# Shaping a nanobody against a DUF7718 protein

The target is a DUF7718 domain-containing protein from Anaerolineae, or possibly one domain of it, and the binder is a 126-residue nanobody.

Target sequence: MAQLNAPEDKVCKTLAQETAFEVSLDLGVMMRVRFVRQRNRIISFVVQLECLIDNNWYPIIRYDTAHQFAHYDILRPDGTQDKRPMSVTDFNEALTYAQQDIKANFRYYRTRFEGWLNE

Starting design: QVQLVESGGGLVQAGDSLRLSCAASGRTSSLYTMAWFRQAPGKEREFVAAITLSNGLLYYADSVRGRFTISKDNAKNTVNLRMNSLKSEDTAIYYCAATTSSDELLLPLPDGIDYWGQGTQVTVSS

Modelled complex:
């Protein structure tokens, strides 16, 4: 079978590999992840927590590499957002931290957002 | 060592559903995640879906979101992939995969996988 014996192509290792997936953290709670990787380095990413509240999906917090540095946005129901730099600047570490933070803290982030929604 | 055995592949028509199963045996207590990857002819093996065994977190590639469902059989280390609304683009060899690593960067990457099954063919005709 040709694909079983295909050699690893070492001619063009400039390919940027995009990966995109979502994680169901709880009923009505989802983390969306997208990153671009090249030669074992993360070039860019977006990690976003989304929650279903009163039949609407809201983005709650987003970690990303827009503007070429790792930061996160605290999102509010009125469409405003508060941008903060991440203390972790290496993109590989920042992507891991973002996912770990959301997995550990999504209940707090959701509760905070719900409080703002009822204001 | 861990052995992974897939079942359930076959030939179906576009729009049909199909269910794949993967049974893990051996030193399964070391496993952190079980997953499905697929490989179409001439393409690289790509991530499809995964489930963490301790807490049941579900991971889905964007290309299968809303159509595929991964689940774990509570009685044993068996995972299932229910594939609904199949498209010709879903035609591939589907591989069960497992890893002992909790590094989520590696989860959607074949290089991060410790154990592979032999694969089961899924063919979706239009």
């Amino acid at each position: 079978m040709a694909q079983l014996n295909a050699p690893e192509d070492k001619v063009c290792k400039t390919l940027a590999q995009e990966t995109a997936f979502e994680v169901s953290l709880d009923l009505g709670v989802m983390m969306r992840v997208r990153f671009v990787r090249q030669r074992n380095r993360i070039i860019s990413f977006v990690v976003q927590l989304e929650c279903l509240i009163d039949n609407n999906w809201y983005p709650i917090i987003r970690y990303d590499t827009a503007h070429q540095f790792a930061h996160y946005d605290i999102l509010r129901p009125d469409g405003t957002q508060d941008k903060r730099p991440m203390s972790v600047t290496d993109f590989n570490e920042a992507l891991t931290y973002a996912q770990q933070d959301i997995k550990a803290n999504f209940r707090y982030y959701r509760t905070r957002f719900e409080g703002w929604l009822n204001e | 060592q861990v052995q992974l055995v897939e079942s359930g592949g076959g030939l179906v028509q576009a729009g049909d559903s199909l269910r794949l199963s993967c049974a893990a045996s051996g030193r399964t207590s070391s496993l952190y995640t079980m997953a499905w990857f697929r490989q179409a002819p001439g393409k690289e093996r790509e991530f499809v879906a995964a489930i963490t065994l301790s807490n049941g977190l579900l991971y889905y590639a964007d290309s299968v979101r809303g159509r595929f469902t991964i689940s774990k059989d509570n009685a044993k280390n068996t995972v299932n992939l229910r594939m609904n609304s199949l498209k010709s683009e879903d035609t591939a060899i589907y591989y069960c995969a497992a890893t002992t690593s909790s590094d989520e960067l590696l989860l959607p990457l074949p290089d991060g996988i410790d154990y592979w099954g032999q694969g089961t063919q899924v063919t979706v005709s239009s």

Numbering runs sequentially along each chain, not by an antibody scheme. Every structure and effect described here comes from comparing computed models, and none is measured.

The starting design lies along a target strand. The binder's Leu58, Tyr60 and Asp62 form backbone hydrogen bonds with the target's Ser24, Glu22 and Ala20, while its Arg65 makes a salt bridge to Glu22. CDR2 side chains cover the strand, and CDR3 reaches neighbouring strands and a helix.

Each candidate modifies the parent sequence, meaning the best design so far. Swaps are always in the binder, and the residues they contact belong to the target.

## 1. Y59M

Tyr59 in CDR2 packs against Phe21 and Val23. With Y59M, predicted affinity stays about where it was, so the parent sequence is kept. Methionine touches both residues, suggesting that this greasy patch does not require an aromatic ring.

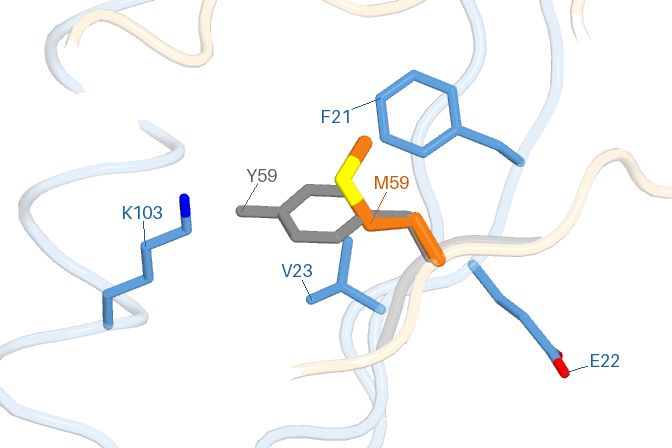
Y59M beside Phe21 and Val23, with the old side chain gray, the new one orange and target residues blue. Here and below, any dashes link polar atoms that lie close in one sampled model; the discussion ignores those that don't recur across predictions.

## 2. Y59H

Y59H puts histidine in place of the tyrosine covering Phe21 and Val23. Once it is introduced, the modelled interaction weakens sharply, and the swap is dropped. No reliable pose emerges; a smaller, more polar ring probably covers these hydrophobic residues poorly.

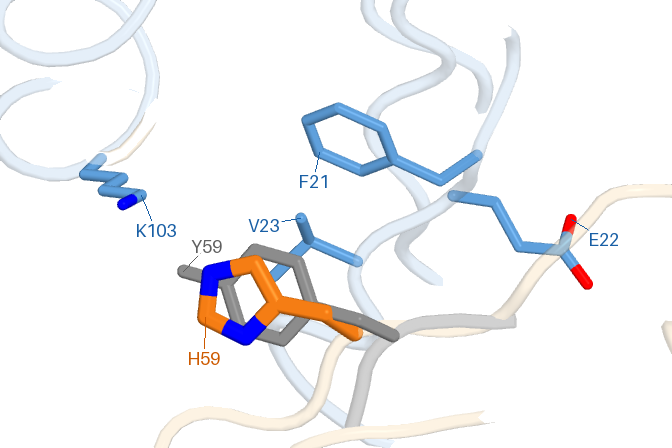
Y59H with the target's Phe21, Glu22, Val23 and Lys103.

## 3. Y59N

Asparagine now replaces Tyr59 over Phe21 and Val23. The Y59N variant is predicted to bind far worse and is discarded. Its placement is uncertain, but a short amide plausibly lacks the nonpolar surface that tyrosine and methionine supply.

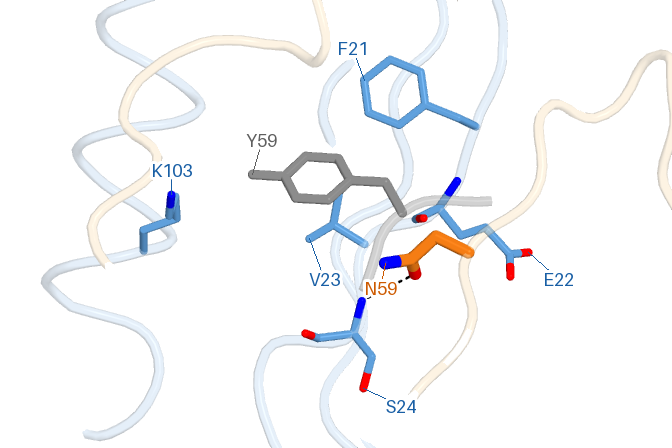
Y59N near the target's Phe21, Val23 and Ser24.

## 4. Y32Q, L57N and L58N

Tyr32 in CDR1 has no steady contact. In CDR2, Leu57 rests on Leu25 and Leu58 bonds to the Ser24 backbone. With these swaps, the binder likely ranks far below the parent sequence, which stays. The model finds no dependable arrangement. Lost hydrophobic cover on Leu25 could contribute, but the effects cannot be separated.

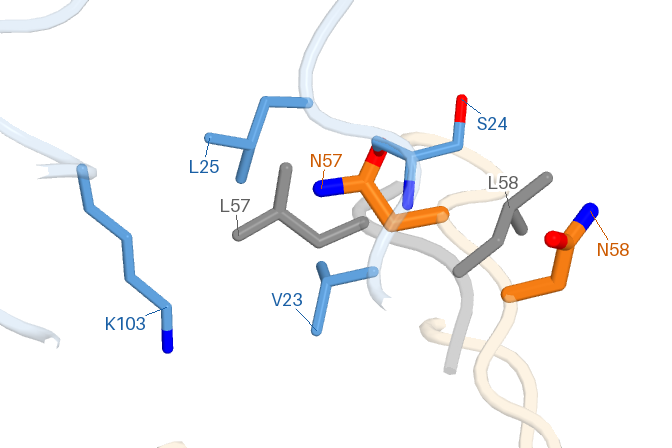
L57N and L58N beside the target's Ser24 and Leu25.

## 5. L58Q and Y59F

Leu58 pairs with the Ser24 backbone, and Tyr59 covers Phe21 and Val23. The computed effect of L58Q with Y59F is a reduction in binding, so neither is kept. Without a trustworthy pose, we cannot tell whether the glutamine or the missing tyrosine hydroxyl matters.

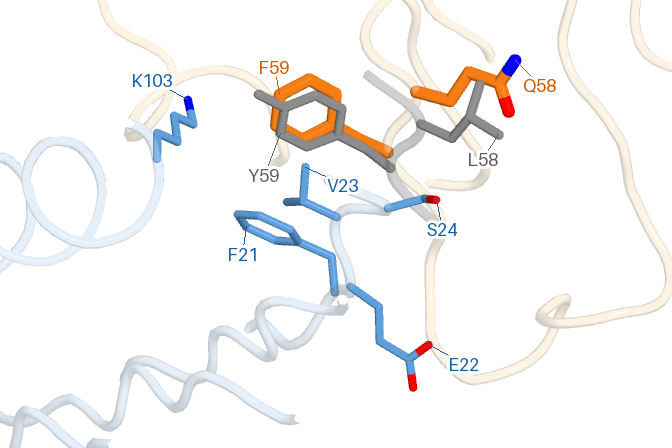
L58Q and Y59F with the target's Phe21, Val23 and Ser24.

## 6. Y59L, L105F and L109V

Tyr59 lies on Phe21 and Val23. In CDR3, Leu105 touches Ile42, Asn92 and Leu95, and Leu109 touches Arg37. Against the parent sequence, these swaps greatly lower predicted affinity and are set aside. The binder has no settled position. All the replacements are hydrophobic, so shape probably matters as well as greasiness.

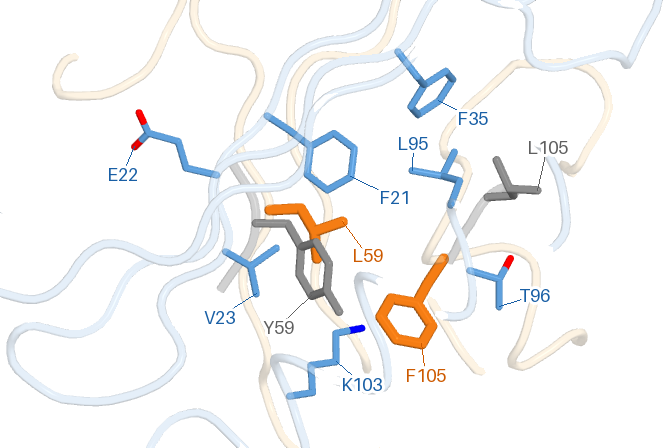
Y59L and L105F near the target's Phe21, Val23 and Leu95.

## 7. P108L

Pro108 in CDR3 nestles against Thr19, Phe21 and Phe35. With P108L, predicted affinity falls, and proline stays. Leucine retains only the Phe21 contact. Proline's compact ring probably fits this spot better, and its constrained backbone may steady the loop.

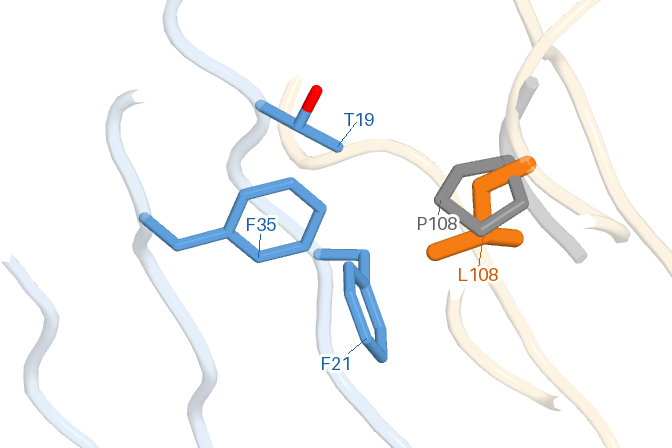
P108L beside the target's Thr19, Phe21 and Phe35.

## 8. L53W, L57I and P108F

Leu53 in CDR2 makes no lasting contact, Leu57 touches Leu25, and Pro108 meets Thr19, Phe21 and Phe35. Once these swaps are introduced, the modelled interaction weakens greatly, and the parent sequence stands. No pose is credible. Losing proline is a reasonable suspect, given P108L, though the other swaps may contribute.

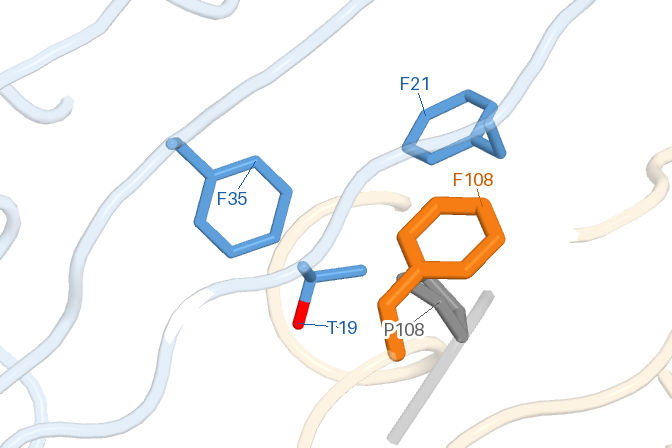
P108F with the target's Thr19, Phe21 and Phe35.

## 9. L58F and L105M

Leu58 bonds to the Ser24 backbone, while Leu105 sits against Ile42, Asn92 and Leu95. This variant is expected to bind worse and is not retained. Both replacements remain nonpolar, and the uncertain pose offers no explanation.

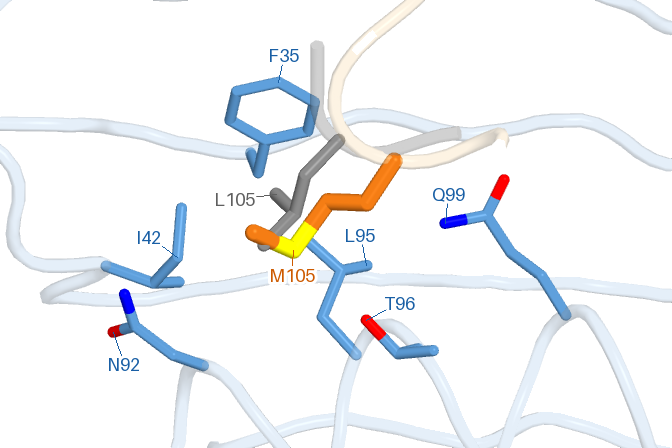
L105M among the target's Ile42, Asn92 and Leu95.

## 10. L58K and Y59W

These swaps alter the Ser24 pairing residue, Leu58, and the cover for Phe21 and Val23, Tyr59. The candidate is predicted to rank far below the parent sequence and is dropped. It has no convincing pose. Tryptophan might crowd the strand, or the added charge might be unwelcome.

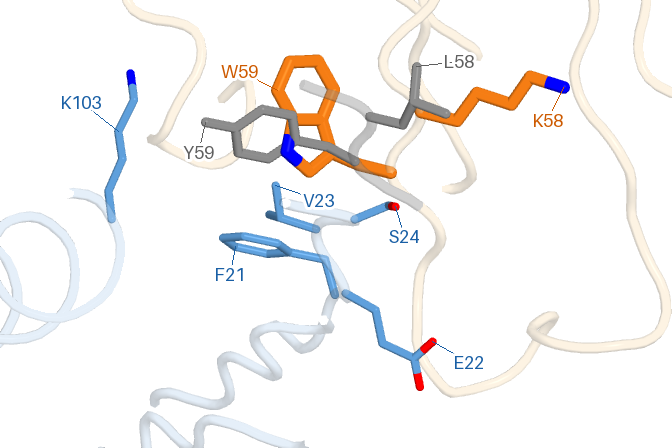
L58K and Y59W near the target's Phe21, Val23 and Ser24.

## 11. L57Y, L58Y and E104D

Leu57 touches Leu25, and Leu58 bonds to the Ser24 backbone. Glu104 in CDR3 packs against Lys103 and forms a salt bridge with it. The computed effect on binding is an improvement, making this candidate the parent sequence.

Tyr57 reaches both Leu25 and Lys103, Tyr58 adds packing on Ser24 to its backbone bond, and Asp104 keeps the salt bridge. Elsewhere, Leu105 trades Ile42 for Thr96 and Pro108 loses Phe35. The broader rings may explain the gain, although no swap is tested alone.

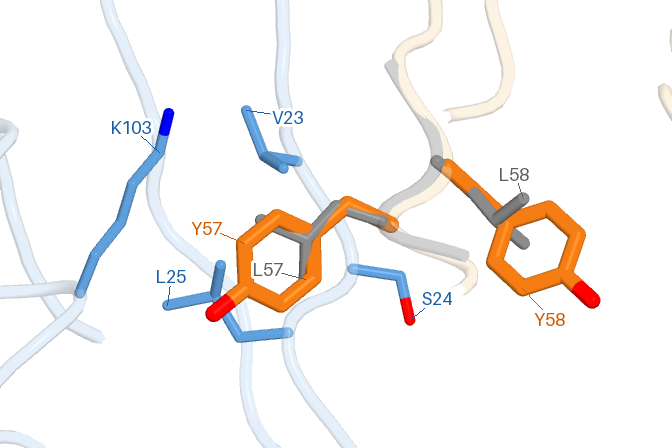
L57Y and L58Y beside the target's Ser24, Leu25 and Lys103.

## 12. Y57E, L105Y and D111H

In the new parent sequence, Tyr57 spans Leu25 and Lys103, Leu105 touches Thr96 and Gln100, and Asp111 in CDR3 forms a salt bridge with Arg37. From that baseline, the swaps lower predicted affinity steeply, and none is kept. No firm pose results. Giving up both an aromatic contact and a charge pair could be costly.

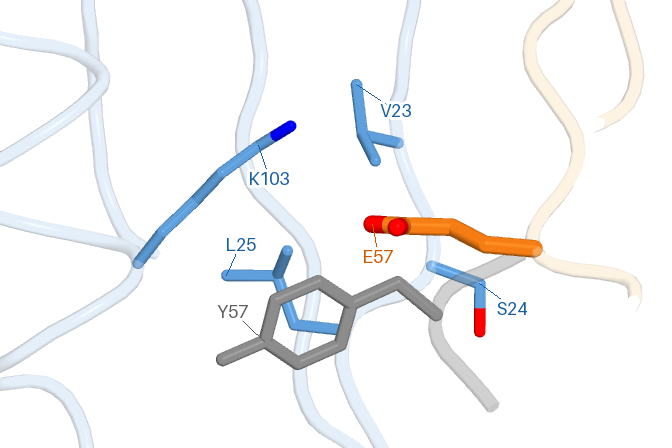
Y57E with the target's Val23, Leu25 and Lys103.

## 13. Y57E and L109I

Tyr57 lies against Leu25 and Lys103, and Leu109 against Phe35 and Arg37. With these swaps, predicted affinity falls a long way, leaving the parent sequence unchanged. The pose is again unresolved. Glutamate could pair with Lys103 but would cover Leu25 poorly, which fits both Y57E candidates without clearing the accompanying swaps.

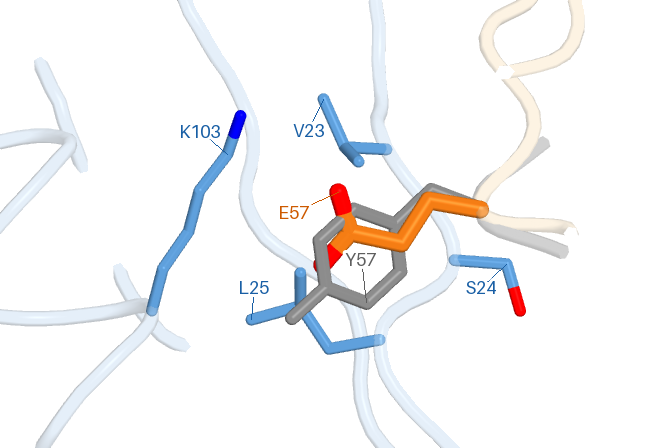
Y57E near the target's Ser24, Leu25 and Lys103.

## 14. D104E, L106G and P108F

Asp104 pairs with Lys103, Leu106 in CDR3 has no consistent contact, and Pro108 touches Phe21. Once the swaps are introduced, the modelled interaction weakens severely, so they are discarded. The binder cannot be placed reliably. Adding glycine while removing proline may leave CDR3 too flexible.

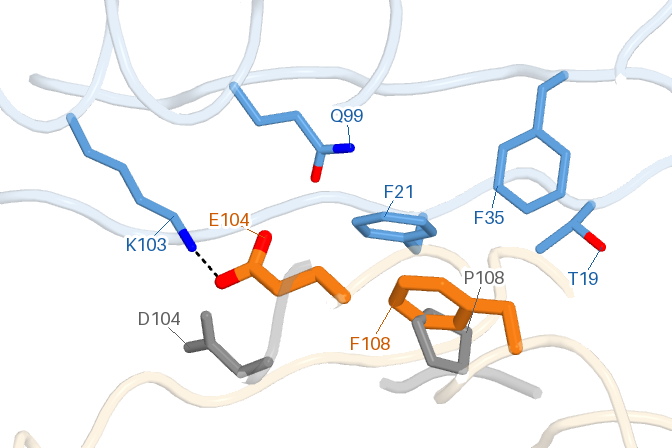
D104E and P108F with the target's Phe21, Phe35 and Lys103.

## 15. L109W

Leu109 rests on Phe35 and Arg37. The L109W variant is predicted to bind better and becomes the parent sequence.

Tryptophan keeps both contacts and extends to Gln17, Glu18 and Thr19. Pro108 regains Phe35, while Leu105 trades Thr96 for Asn92. The broad indole probably suits this surface because it can lie across neighbouring strands, against both aromatic and long polar side chains.

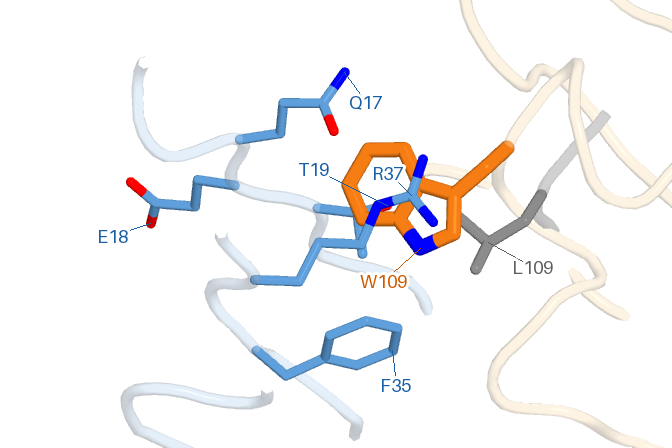
L109W beside the target's Gln17, Glu18, Thr19, Phe35 and Arg37.

## 16. Y58W and P108T

Tyr58 bonds to and packs on Ser24, while Pro108 contacts Thr19, Phe21 and Phe35. With these swaps, the binder is expected to rank far below the parent sequence, which is retained.

Trp58 keeps only the backbone bond, and Thr108 merely grazes Arg37. Leu106 moves onto Phe21 and Phe35, Asp104 exchanges its Lys103 salt bridge for a hydrogen bond to Gln99, and Leu105 leaves Asn92 and Leu95. This suggests that CDR3 rearranges without proline, though Y58W may share the blame.

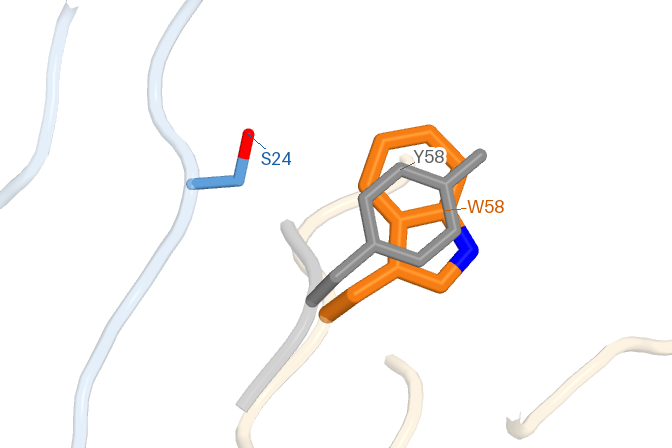
Y58W beside the target's Ser24.

## 17. N55D and D104E

Asn55 in CDR2 has no steady contact, and Asp104 forms a salt bridge with Lys103. The computed effect on binding is an improvement, and both swaps are carried forward. Glu104 keeps the bridge and Asp55 makes no steady contact either, so the contacts do not explain the gain.

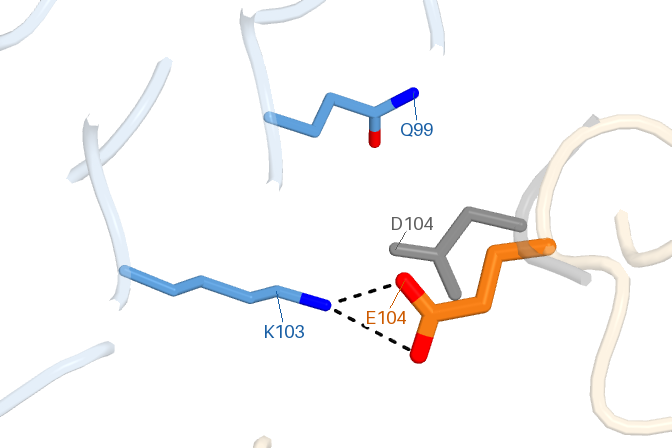
D104E with the target's Gln99 and Lys103.

## What this target wants

The best design overall is candidate 17: QVQLVESGGGLVQAGDSLRLSCAASGRTSSLYTMAWFRQAPGKEREFVAAITLSDGYYYYADSVRGRFTISKDNAKNTVNLRMNSLKSEDTAIYYCAATTSSDELLLPWPDGIDYWGQGTQVTVSS

It carries N55D, L57Y, L58Y and L109W, with position 104 back at glutamate. It is predicted to bind far better than the starting design, with a confidently modelled interface.

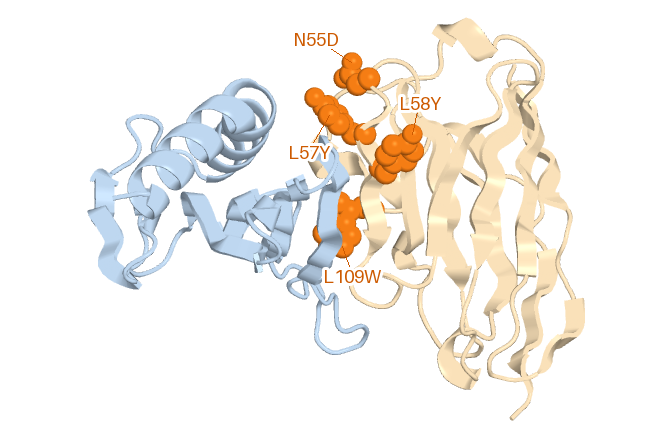
The final complex, with the target pale blue, the binder pale orange and side chains that differ from the start as orange spheres.

The predictions favor backbone pairing from binder positions 58, 60 and 62 along the target's Ser24, Glu22 and Ala20, with tyrosines at 57 and 58. Position 59 suits tyrosine or methionine over Phe21 and Val23. In the final model, Tyr59 also hydrogen-bonds to Lys103, and the binder's Phe47 helps cover Phe21.

In CDR3, they favor leucine at 105 against the helix, proline at 108 and tryptophan at 109. The modelled charge pairs join the binder's Glu104, Asp111 and Arg65 to the target's Lys103, Arg37 and Glu22, although Arg65 also sits near the like-charged Arg32.

The clearest things to avoid are histidine or asparagine at 59 and leucine at 108. Other replacements for Pro108 or Leu105, and asparagine or glutamate at 57, also fare poorly in the predictions, but only alongside other swaps, so those warnings are less certain.